# Side-chain substitutions in a minibinder against bacterial nitric oxide dioxygenase

A tyrosine touched by both helices of the binder distinguished the modelled site on bacterial nitric oxide dioxygenase. The starting design was an 86-residue minibinder whose second helix supplied most of the interface.

Target sequence: MNDQQKRLVQTSFARIVPKSEYAAKVFYGRLFEIIPEVQPLFKSDLKTQGIKLFQVISFAVCSLDNMDELLPLLHDLGRRHVKYGTQDSHYAFVGESLIWTLEKVLKDDFTPEIRQAWLDVYSLMAAAMAEAASQEIT

Starting binder: NKKKKKKKKKKELKKMLEKMEEIRDELWKELEEKKEELRKKEEEEDEEEAEKIAKKIKKLMYILFILEMFMLLIMIMLALLEEEDD

Co-folded model of the target and the binder:
């Protein structure tokens, strides 16, 4: 992942931050549309939970320059989920909802270059978790 | 036996999710307390102590990021297990 892609993700997400409550609503709406059975599992106020979700996403975006600190945590996350039967499609639900949200909130500012940068970042993180899970099985 | 094993797995995941929710709430509370401490130390211009608190905040944010993502994925796993029962 190159510095231009990191900056595209970081600058585009900075435009999401002032609209985080709306963005979270869009994210959960899409997630519930593609996997409705997940909706009853959200016990707390979605507004409050969405604010927290986007705070941790913001942190992850800011941490792209420190991937050495993130990768061990992503590997541990992947290993834990293999024990419970996590599949690549599970990561895809989250990614699809995130991209949908970025597209809806940023509209015409969600250029093909920005879209590709987000896909590459998400794919890198998901692949790190999936690769770690494969190594633990052997 | 598959139906019983699947029901046991769902029960374990639900219990794990409940425990993680408690931990998440405690960590978010701790994070807010540390942010207030940082603001005070920055106003006092105590740069050494402010840096120590900022490092603790960064560590909490890593933990919260992993925890929030882990909980979300567990919720998806539970939802898919309900769907697969049918």
């Amino acid at each position: 992942m190159n510095d231009q892609q990191k900056r595209l993700v970081q600058t585009s997400f900075a435009r999401i931050v002032p609209k985080s409550e709306y963005a979270a609503k869009v994210f959960y709406g899409r997630l519930f549309e593609i996997i409705p059975e997940v909706q009853p599992l959200f016990k707390s106020d979605l507004k409050t939970q969405g604010i927290k979700l986007f705070q941790v996403i913001s942190f992850a975006v800011c941490s792209l320059d420190n991937m050495d600190e993130l990768l061990p945590l992503l590997h541990d996350l992947g290993r834990r989920h293999v024990k419970y039967g996590t599949q690549d499609s599970h990561y895809a639900f989250v990614g699809e909802s995130l991209i949908w949200t970025l597209e809806k909130v940023l509209k015409d500012d969600f250029t093909p270059e920005i879209r590709q940068a987000w896909l590459d970042v998400y794919s890198l993180m998901a692949a790190a978790m999936a690769e770690a899970a494969s190594q633990e099985i052997t | 036996n598959k139906k019983k094993k699947k029901k046991k797995k769902k029960k374990e995941l639900k219990k794990m999710l409940e425990k993680m929710e408690e931990i998440r709430d405690e960590l978010w509370k701790e994070l807010e307390e540390k942010k207030e401490e940082l603001r005070k130390k920055e106003e006092e211009e105590d740069e050494e102590e402010a840096e120590k608190i900022a490092k603790k905040i960064k560590k909490l944010m890593y933990i919260l990021f992993i925890l929030e993502m882990f909980m979300l994925l567990i919720m998806i796993m539970l939802a898919l297990l309900e769907e697969e029962d049918d």

All structures and effects on binding came from computational prediction, and none was measured. Each round made substitutions in the best binder so far, called the reference, and they were carried forward only where stated.

## Round 1

The substitutions were Y to V at position 62 and E to L at position 68, both in helix 2. Binder Y62 had contacted target F59, E69 and L73 and hydrogen-bonded to E69, while binder E68 had touched target V56.

The prediction for this pair was that binding fell sharply. No reliable pose emerged. Valine lacks the reach and hydroxyl of tyrosine, a plausible cost, although either substitution could have been responsible.

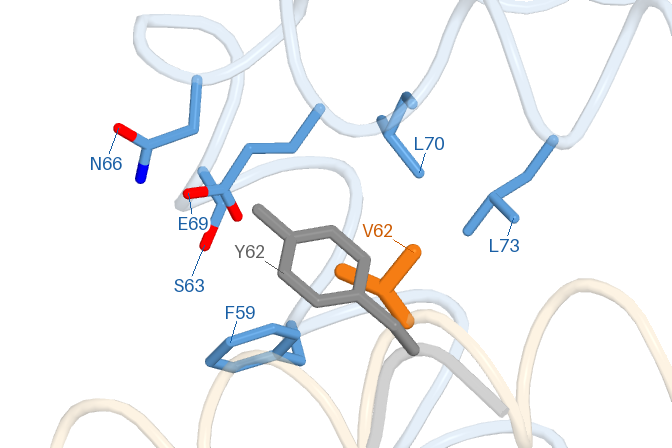
Y to V at position 62 is shown near target F59, E69 and L73, with the old side chain gray, the new one orange and target residues blue. Each close-up shows one of several predicted models, with close polar atoms joined by dashes; the text goes by what most predictions agree on, which may be fewer bonds.

## Round 2

W to N at position 28, in helix 1, accompanied I to L at position 66, in helix 2. The tryptophan had covered target K52, Q55 and V56, and the isoleucine had touched target L73.

Against the reference, the variant was predicted to bind far more weakly. It could not be placed with confidence. Exchanging a broad aromatic surface for a small amide may have removed important packing.

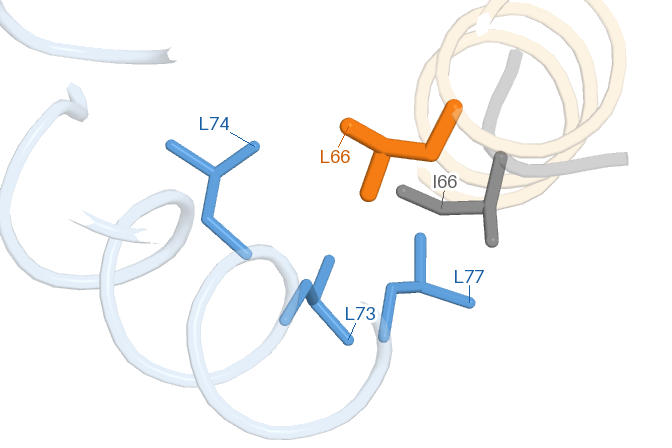
I to L at position 66 is shown near target L73, L74 and L77.

## Round 3

Helix 2 received L to I at position 72 and I to L at position 76. Binder L72 had rested against target F27 and V94, and binder I76 against target H90 and F93.

The binder carrying both underperformed the reference in predicted binding. Binder I72 met target F42 and L53 instead, while binder L76 added target V38. Packing against target E69 and R80 was lost elsewhere. Because both swaps preserved size and hydrophobicity, side-chain shape probably mattered.

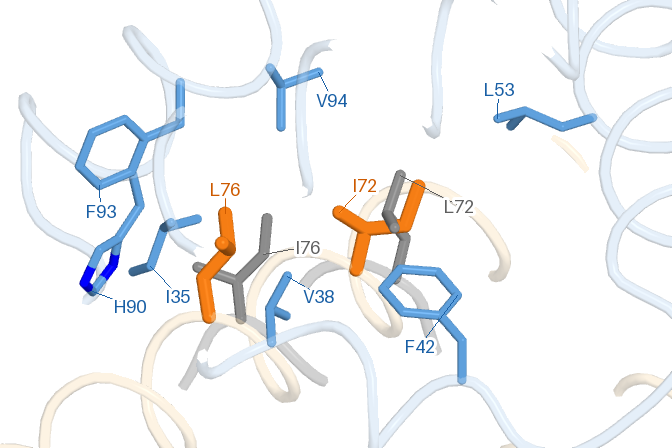
I to L at position 76 and L to I at position 72 are shown among target V38, F42, L53, H90 and F93.

## Round 4

M to F at position 77 was paired with A to L at position 79, late in helix 2. The methionine had contacted target Y84, T86 and H90, and the alanine target I35, E37 and V38.

In the prediction, this mutant looked like a large step backward. It had no dependable pose, so crowding by one or both bulkier side chains remained a conjecture.

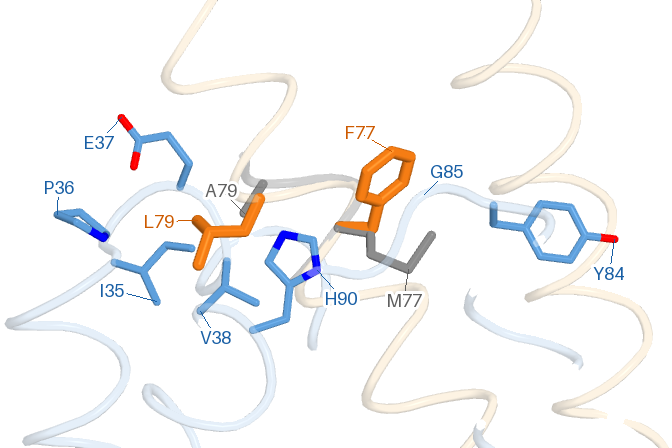
A to L at position 79 and M to F at position 77 are laid onto the earlier design's pose near target I35, V38, Y84 and H90.

## Round 5

I to L at position 66 returned, with A to S at position 79. The isoleucine had touched target L73, and the alanine target I35, E37 and V38.

As computed, the pair appeared to compromise binding. Binder L66 additionally reached target L74 and L77, but binder S79 lost target I35 and binder L80 lost target F93. A hydroxyl may have suited the partly nonpolar patch poorly, though its effect was not isolated.

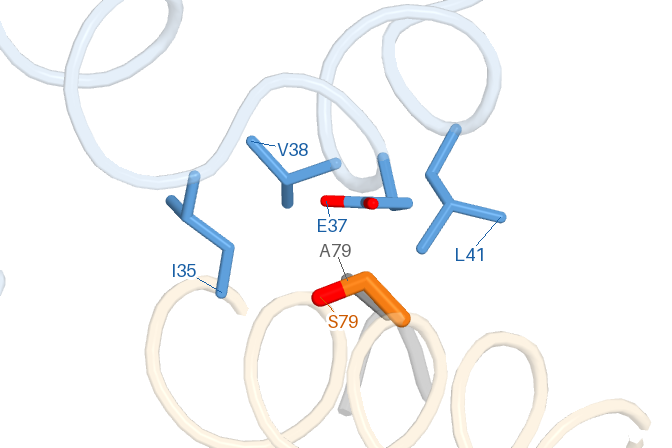
A to S at position 79 is shown beside target I35, E37, V38 and L41.

## Round 6

This round combined L to Q at position 78 with L to F at position 80, both in helix 2. Binder L78 had lain against target L41, and binder L80 against target I35, H90 and F93.

Judged against the reference, the pair conferred diminished predicted binding. The glutamine still met target L41, but binder F80 and A79 lost target I35, which binder I76 picked up. A polar amide against leucine, or the rearranged packing, could have explained the decline.

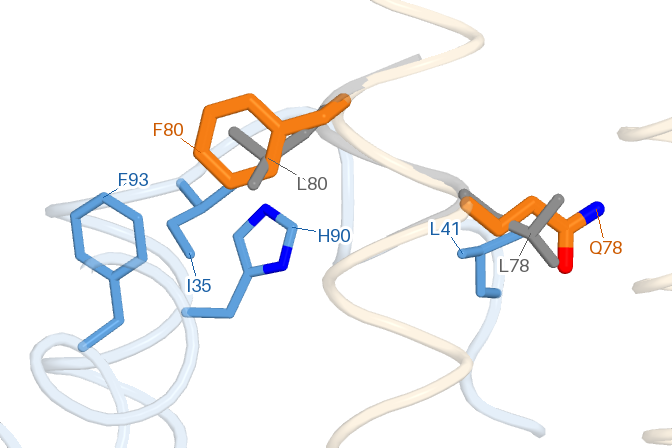
L to F at position 80 and L to Q at position 78 are shown with target I35, L41, H90 and F93.

## Round 7

Helix 1 received M to Y at position 16 and W to Y at position 28. The methionine had touched target Y84, and the tryptophan target K52, Q55 and V56.

The computed call was that binding stayed about level. Binder Y16 kept target Y84 and hydrogen-bonded to target H81. Binder Y28 lost target Q55 but hydrogen-bonded to the backbone of target K52. Gains and losses, including others across helix 2, may have cancelled.

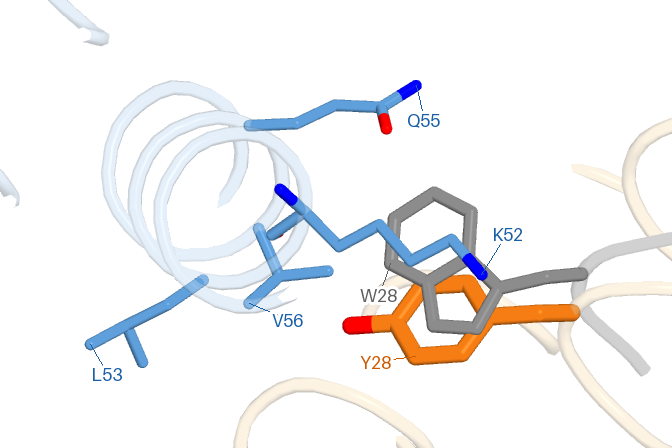
W to Y at position 28 is shown against target K52, Q55 and V56.

## Round 8

K to E at position 35, in helix 1, was combined with L to V at position 64, in helix 2. The old residues had only grazed target Q55 and V56, respectively.

Relative to the reference, the variant was modelled as binding more weakly. The glutamate made no persistent contact, and the valine still grazed target V56. Among other shifts, binder K9 lost its hydrogen bond to the backbone of target Y84. The local contacts did not explain the result.

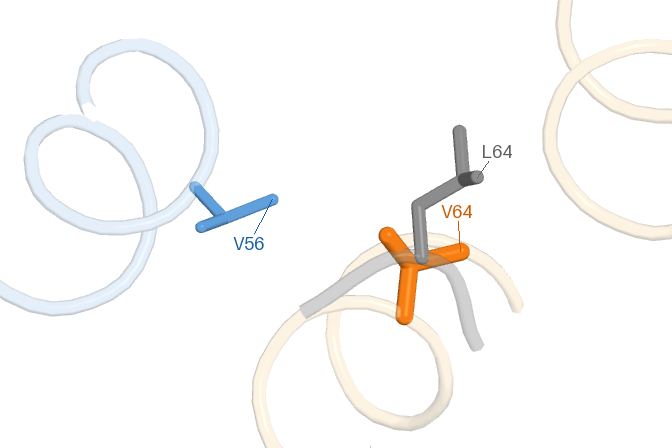
L to V at position 64 is shown near target V56.

## Round 9

K to E at position 58, in helix 2, accompanied L to Q at position 78. The lysine had leaned on target F59 and formed a salt bridge with target E69, while the leucine had touched target L41.

The resulting binder fell short of the reference in predicted binding. Both positions kept their packing partners, but the salt bridge disappeared. Repulsion from target E69 was a plausible cause, as was the polar residue at position 78.

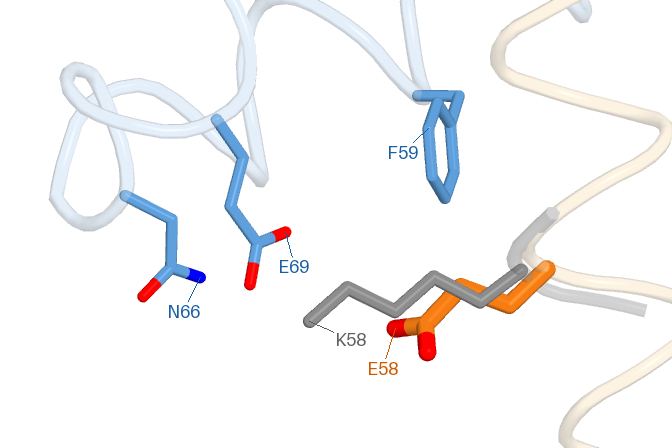
K to E at position 58 is shown with target F59, N66 and E69.

## Round 10

The substitutions were L to A at position 13 and K to Q at position 35, both in helix 1. The leucine had contacted target Y84, and the lysine had brushed target Q55.

This mutant looked essentially neutral for predicted binding. Neither new residue held a steady contact, and binder K9 lost its hydrogen bond. Binder I74 now met target Y84, perhaps compensating.

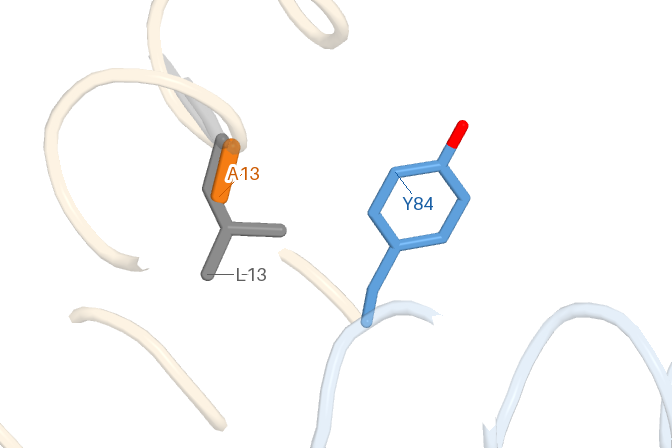
L to A at position 13 is shown beside target Y84.

## Round 11

E to K at position 12 was paired with M to E at position 16, one turn along helix 1. Binder E12 had made no lasting target contact, whereas binder M16 had rested on target Y84.

According to the calculation, the pair appeared to boost binding, and it was carried forward into the new reference. Binder E16 still lay against target Y84, which binder K12 touched lightly. These contacts did not explain the gain, although opposite charges one turn apart can stabilize a helix.

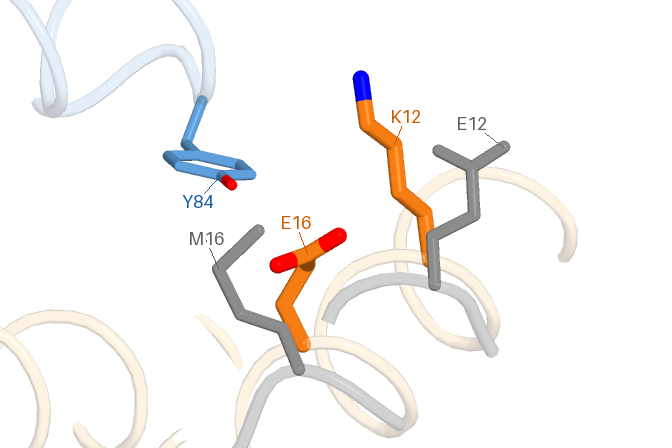
M to E at position 16 and E to K at position 12 are shown near target Y84.

## Round 12

L to Q at position 78 was combined with E to A at position 83, near the end of helix 2. The leucine had contacted target L41, and the glutamate had sat against the like-charged target E37.

Compared with the new reference, the pair conferred weaker modelled binding. Both positions retained their partners, while binder E82 lost target E37. Every variant containing Q78 had now declined, suggesting that target L41 favored a hydrophobic neighbor, though Q78 had never been tested alone.

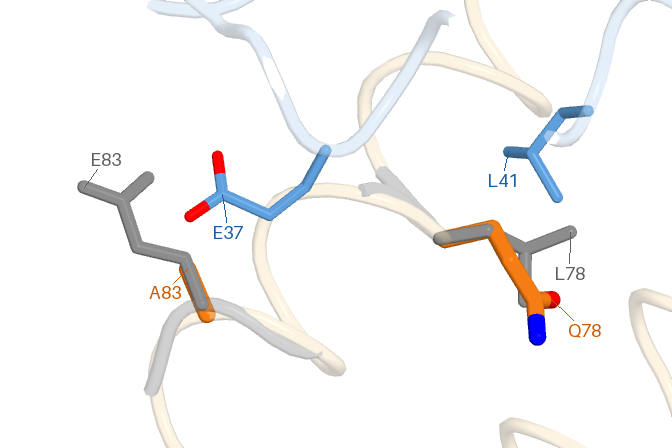
E to A at position 83 and L to Q at position 78 are shown with target E37 and L41.

## Round 13

E to Q at position 16 accompanied I to F at position 76. The glutamate had touched target Y84, and the isoleucine target H90 and F93.

The prediction here was a steep drop in binding. No trustworthy pose was obtained. The phenyl ring may have overfilled the space occupied by isoleucine, but a cost from neutralizing position 16 could not be excluded.

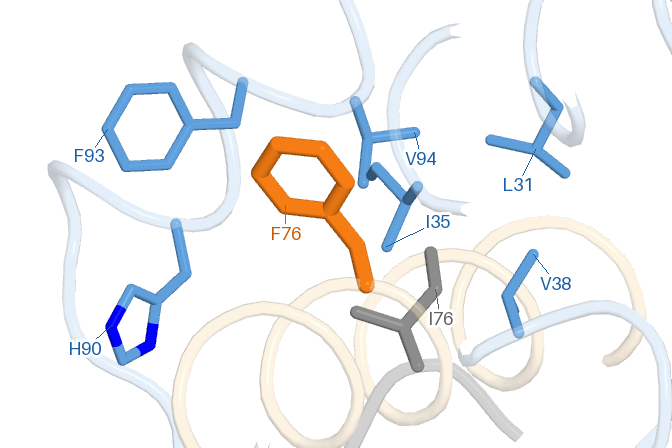
I to F at position 76 is shown among target L31, I35, H90 and F93.

## Round 14

Helix 2 received K to Y at position 58 and M to L at position 77. The lysine had contacted target F59 and paired with target E69, while the methionine had spanned target Y84, T86 and H90.

Set against the reference, the variant was expected to bind less tightly. Binder Y58 kept target F59 and hydrogen-bonded to target N66 and E69, but the salt bridge and binder Y62's hydrogen bond were lost. Binder L77 no longer reached target T86. The new bonds may not have repaid these losses.

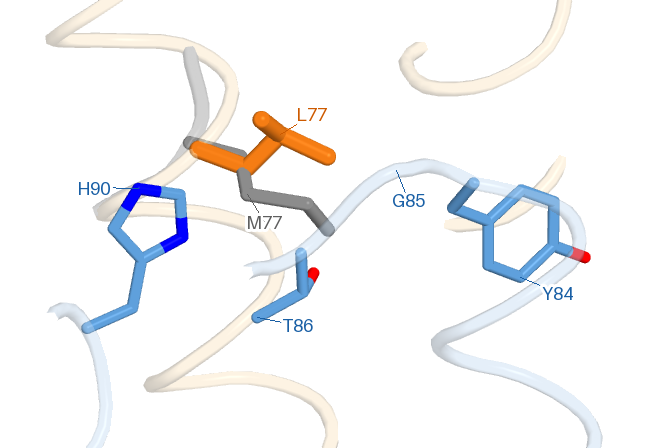
M to L at position 77 is shown beside target Y84, G85, T86 and H90.

## Round 15

The substitutions were Y to D at position 62 and F to I at position 65, both in helix 2. The tyrosine had engaged target F59, E69 and L73, and the phenylalanine target V56, A60 and L70.

This mutant looked like a major setback for predicted binding. Its placement was too uncertain to assign contacts. Removing both rings probably depleted hydrophobic packing, and the aspartate may have repelled target E69.

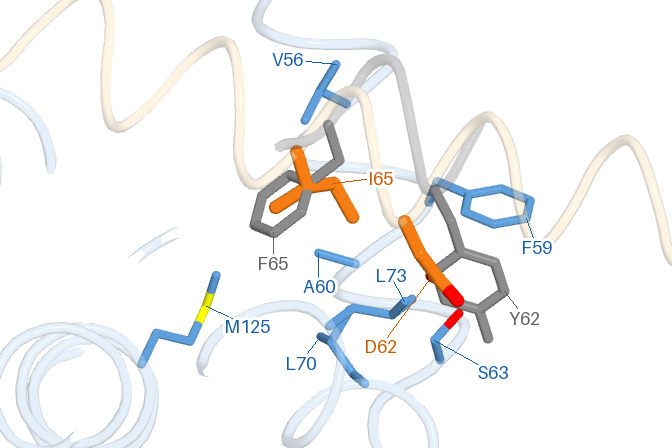
Y to D at position 62 and F to I at position 65 are shown among target V56, F59, A60, L70 and L73.

## Round 16

F to D at position 70, in helix 2, was paired with D to Q at position 86, in the terminal loop. The phenylalanine had contacted target L77, R80, H81 and Y84, and the aspartate had lain near the like-charged target E37.

As modelled, the pair appeared to strengthen binding greatly, and the variant became the reference. Binder D70 kept target L77, formed a salt bridge with target R80 and hydrogen-bonded to target H81. Binder Q86 hydrogen-bonded to target E37. Both changes plausibly improved electrostatic matching, but their contributions were not separated.

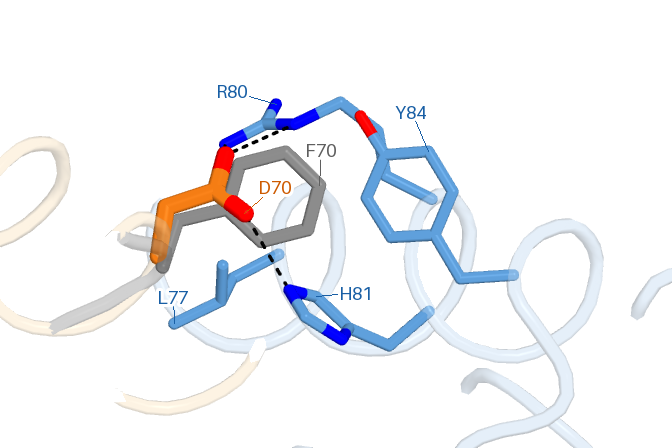
F to D at position 70 is shown with target L77, R80, H81 and Y84.

## Round 17

W to Y at position 28 was combined with L to F at position 72. The tryptophan had covered target K52, Q55 and V56, and the leucine had met target F27 and V94.

Judged against the updated reference, the pair reduced predicted binding. The tyrosine lost target Q55, while the phenylalanine added target Y28, L31, F42 and L53. Binder R24 and E68 both lost hydrogen bonds to target Q49, suggesting that the extra packing came at the expense of fit nearby.

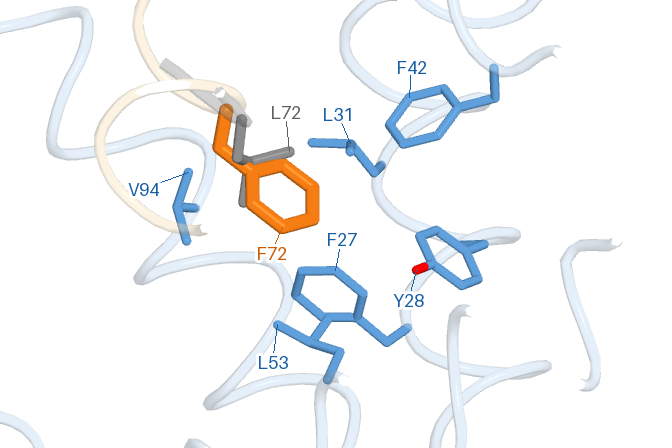
L to F at position 72 is shown among target F27, Y28, L31, F42, L53 and V94.

## Round 18

K to R at position 59, in helix 2, accompanied L to F at position 72. The lysine had had no regular target partner, and the leucine had touched target F27 and V94.

The computed call was that binding went down. The arginine remained unengaged, and the phenylalanine added target L31 and F42. The hydrogen bonds to target Q49 vanished again, pointing to the shared phenylalanine as the likely cause.

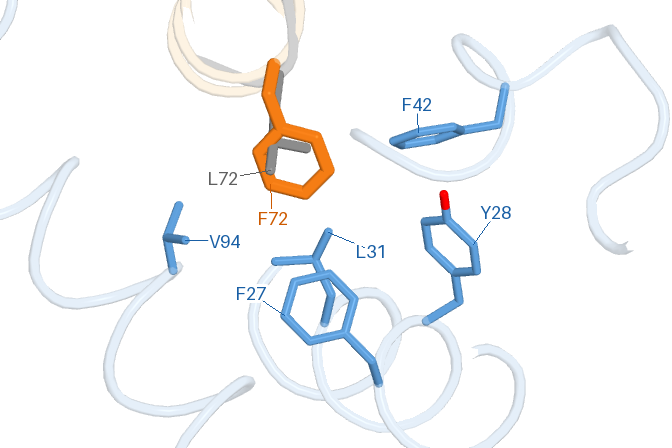
L to F at position 72 is shown with target F27, Y28, L31, F42 and V94.

## The final design and the target's preferences

The best design was that of round 16, predicted to bind far better than the start and modelled with a confident interface. It carried E to K at position 12, M to E at position 16, F to D at position 70 and D to Q at position 86.

Final binder: NKKKKKKKKKKKLKKELEKMEEIRDELWKELEEKKEELRKKEEEEDEEEAEKIAKKIKKLMYILFILEMDMLLIMIMLALLEEEDQ

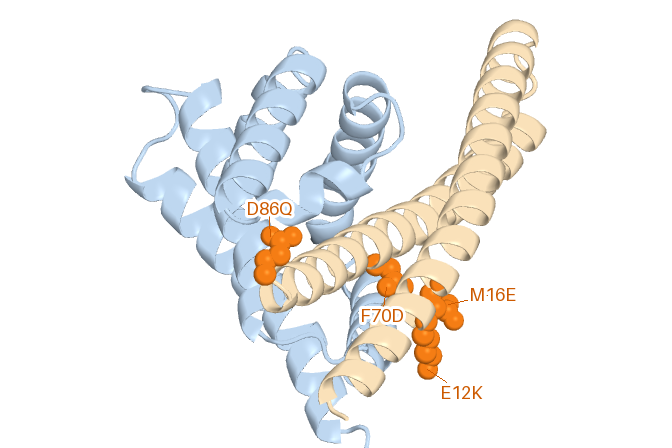
The final complex is shown with the target pale blue, the binder pale orange and side chains differing from the start as orange spheres.

Because substitutions came in pairs, preferences at single positions remained inferences. The predictions favored a closely fitted hydrophobic surface on helix 2, with aromatic binder Y62 and F65 against target V56, F59 and L70. Further along, they favored the binder's original aliphatic L72, I76, L78 and L80, flexible M77 and small A79. On helix 1, they favored an aromatic residue at position 28, whereas L13 appeared dispensable.

Around this core, the predictions favored complementary polar groups: an acid at binder position 70 facing target R80 and H81, a neutral amide at 86 beside target E37, lysine at 58 near target E69, and the binder K12 and E16 pair near target Y84.

The changes to avoid, on these predictions, were removing the rings at binder positions 28, 62 and 65, adding bulk at 72, 76, 79 or 80, altering branching at 72, 76 or 77, and placing polar groups at 78 or 79. Matching the target's shape and charge appeared to matter more than touching more of it.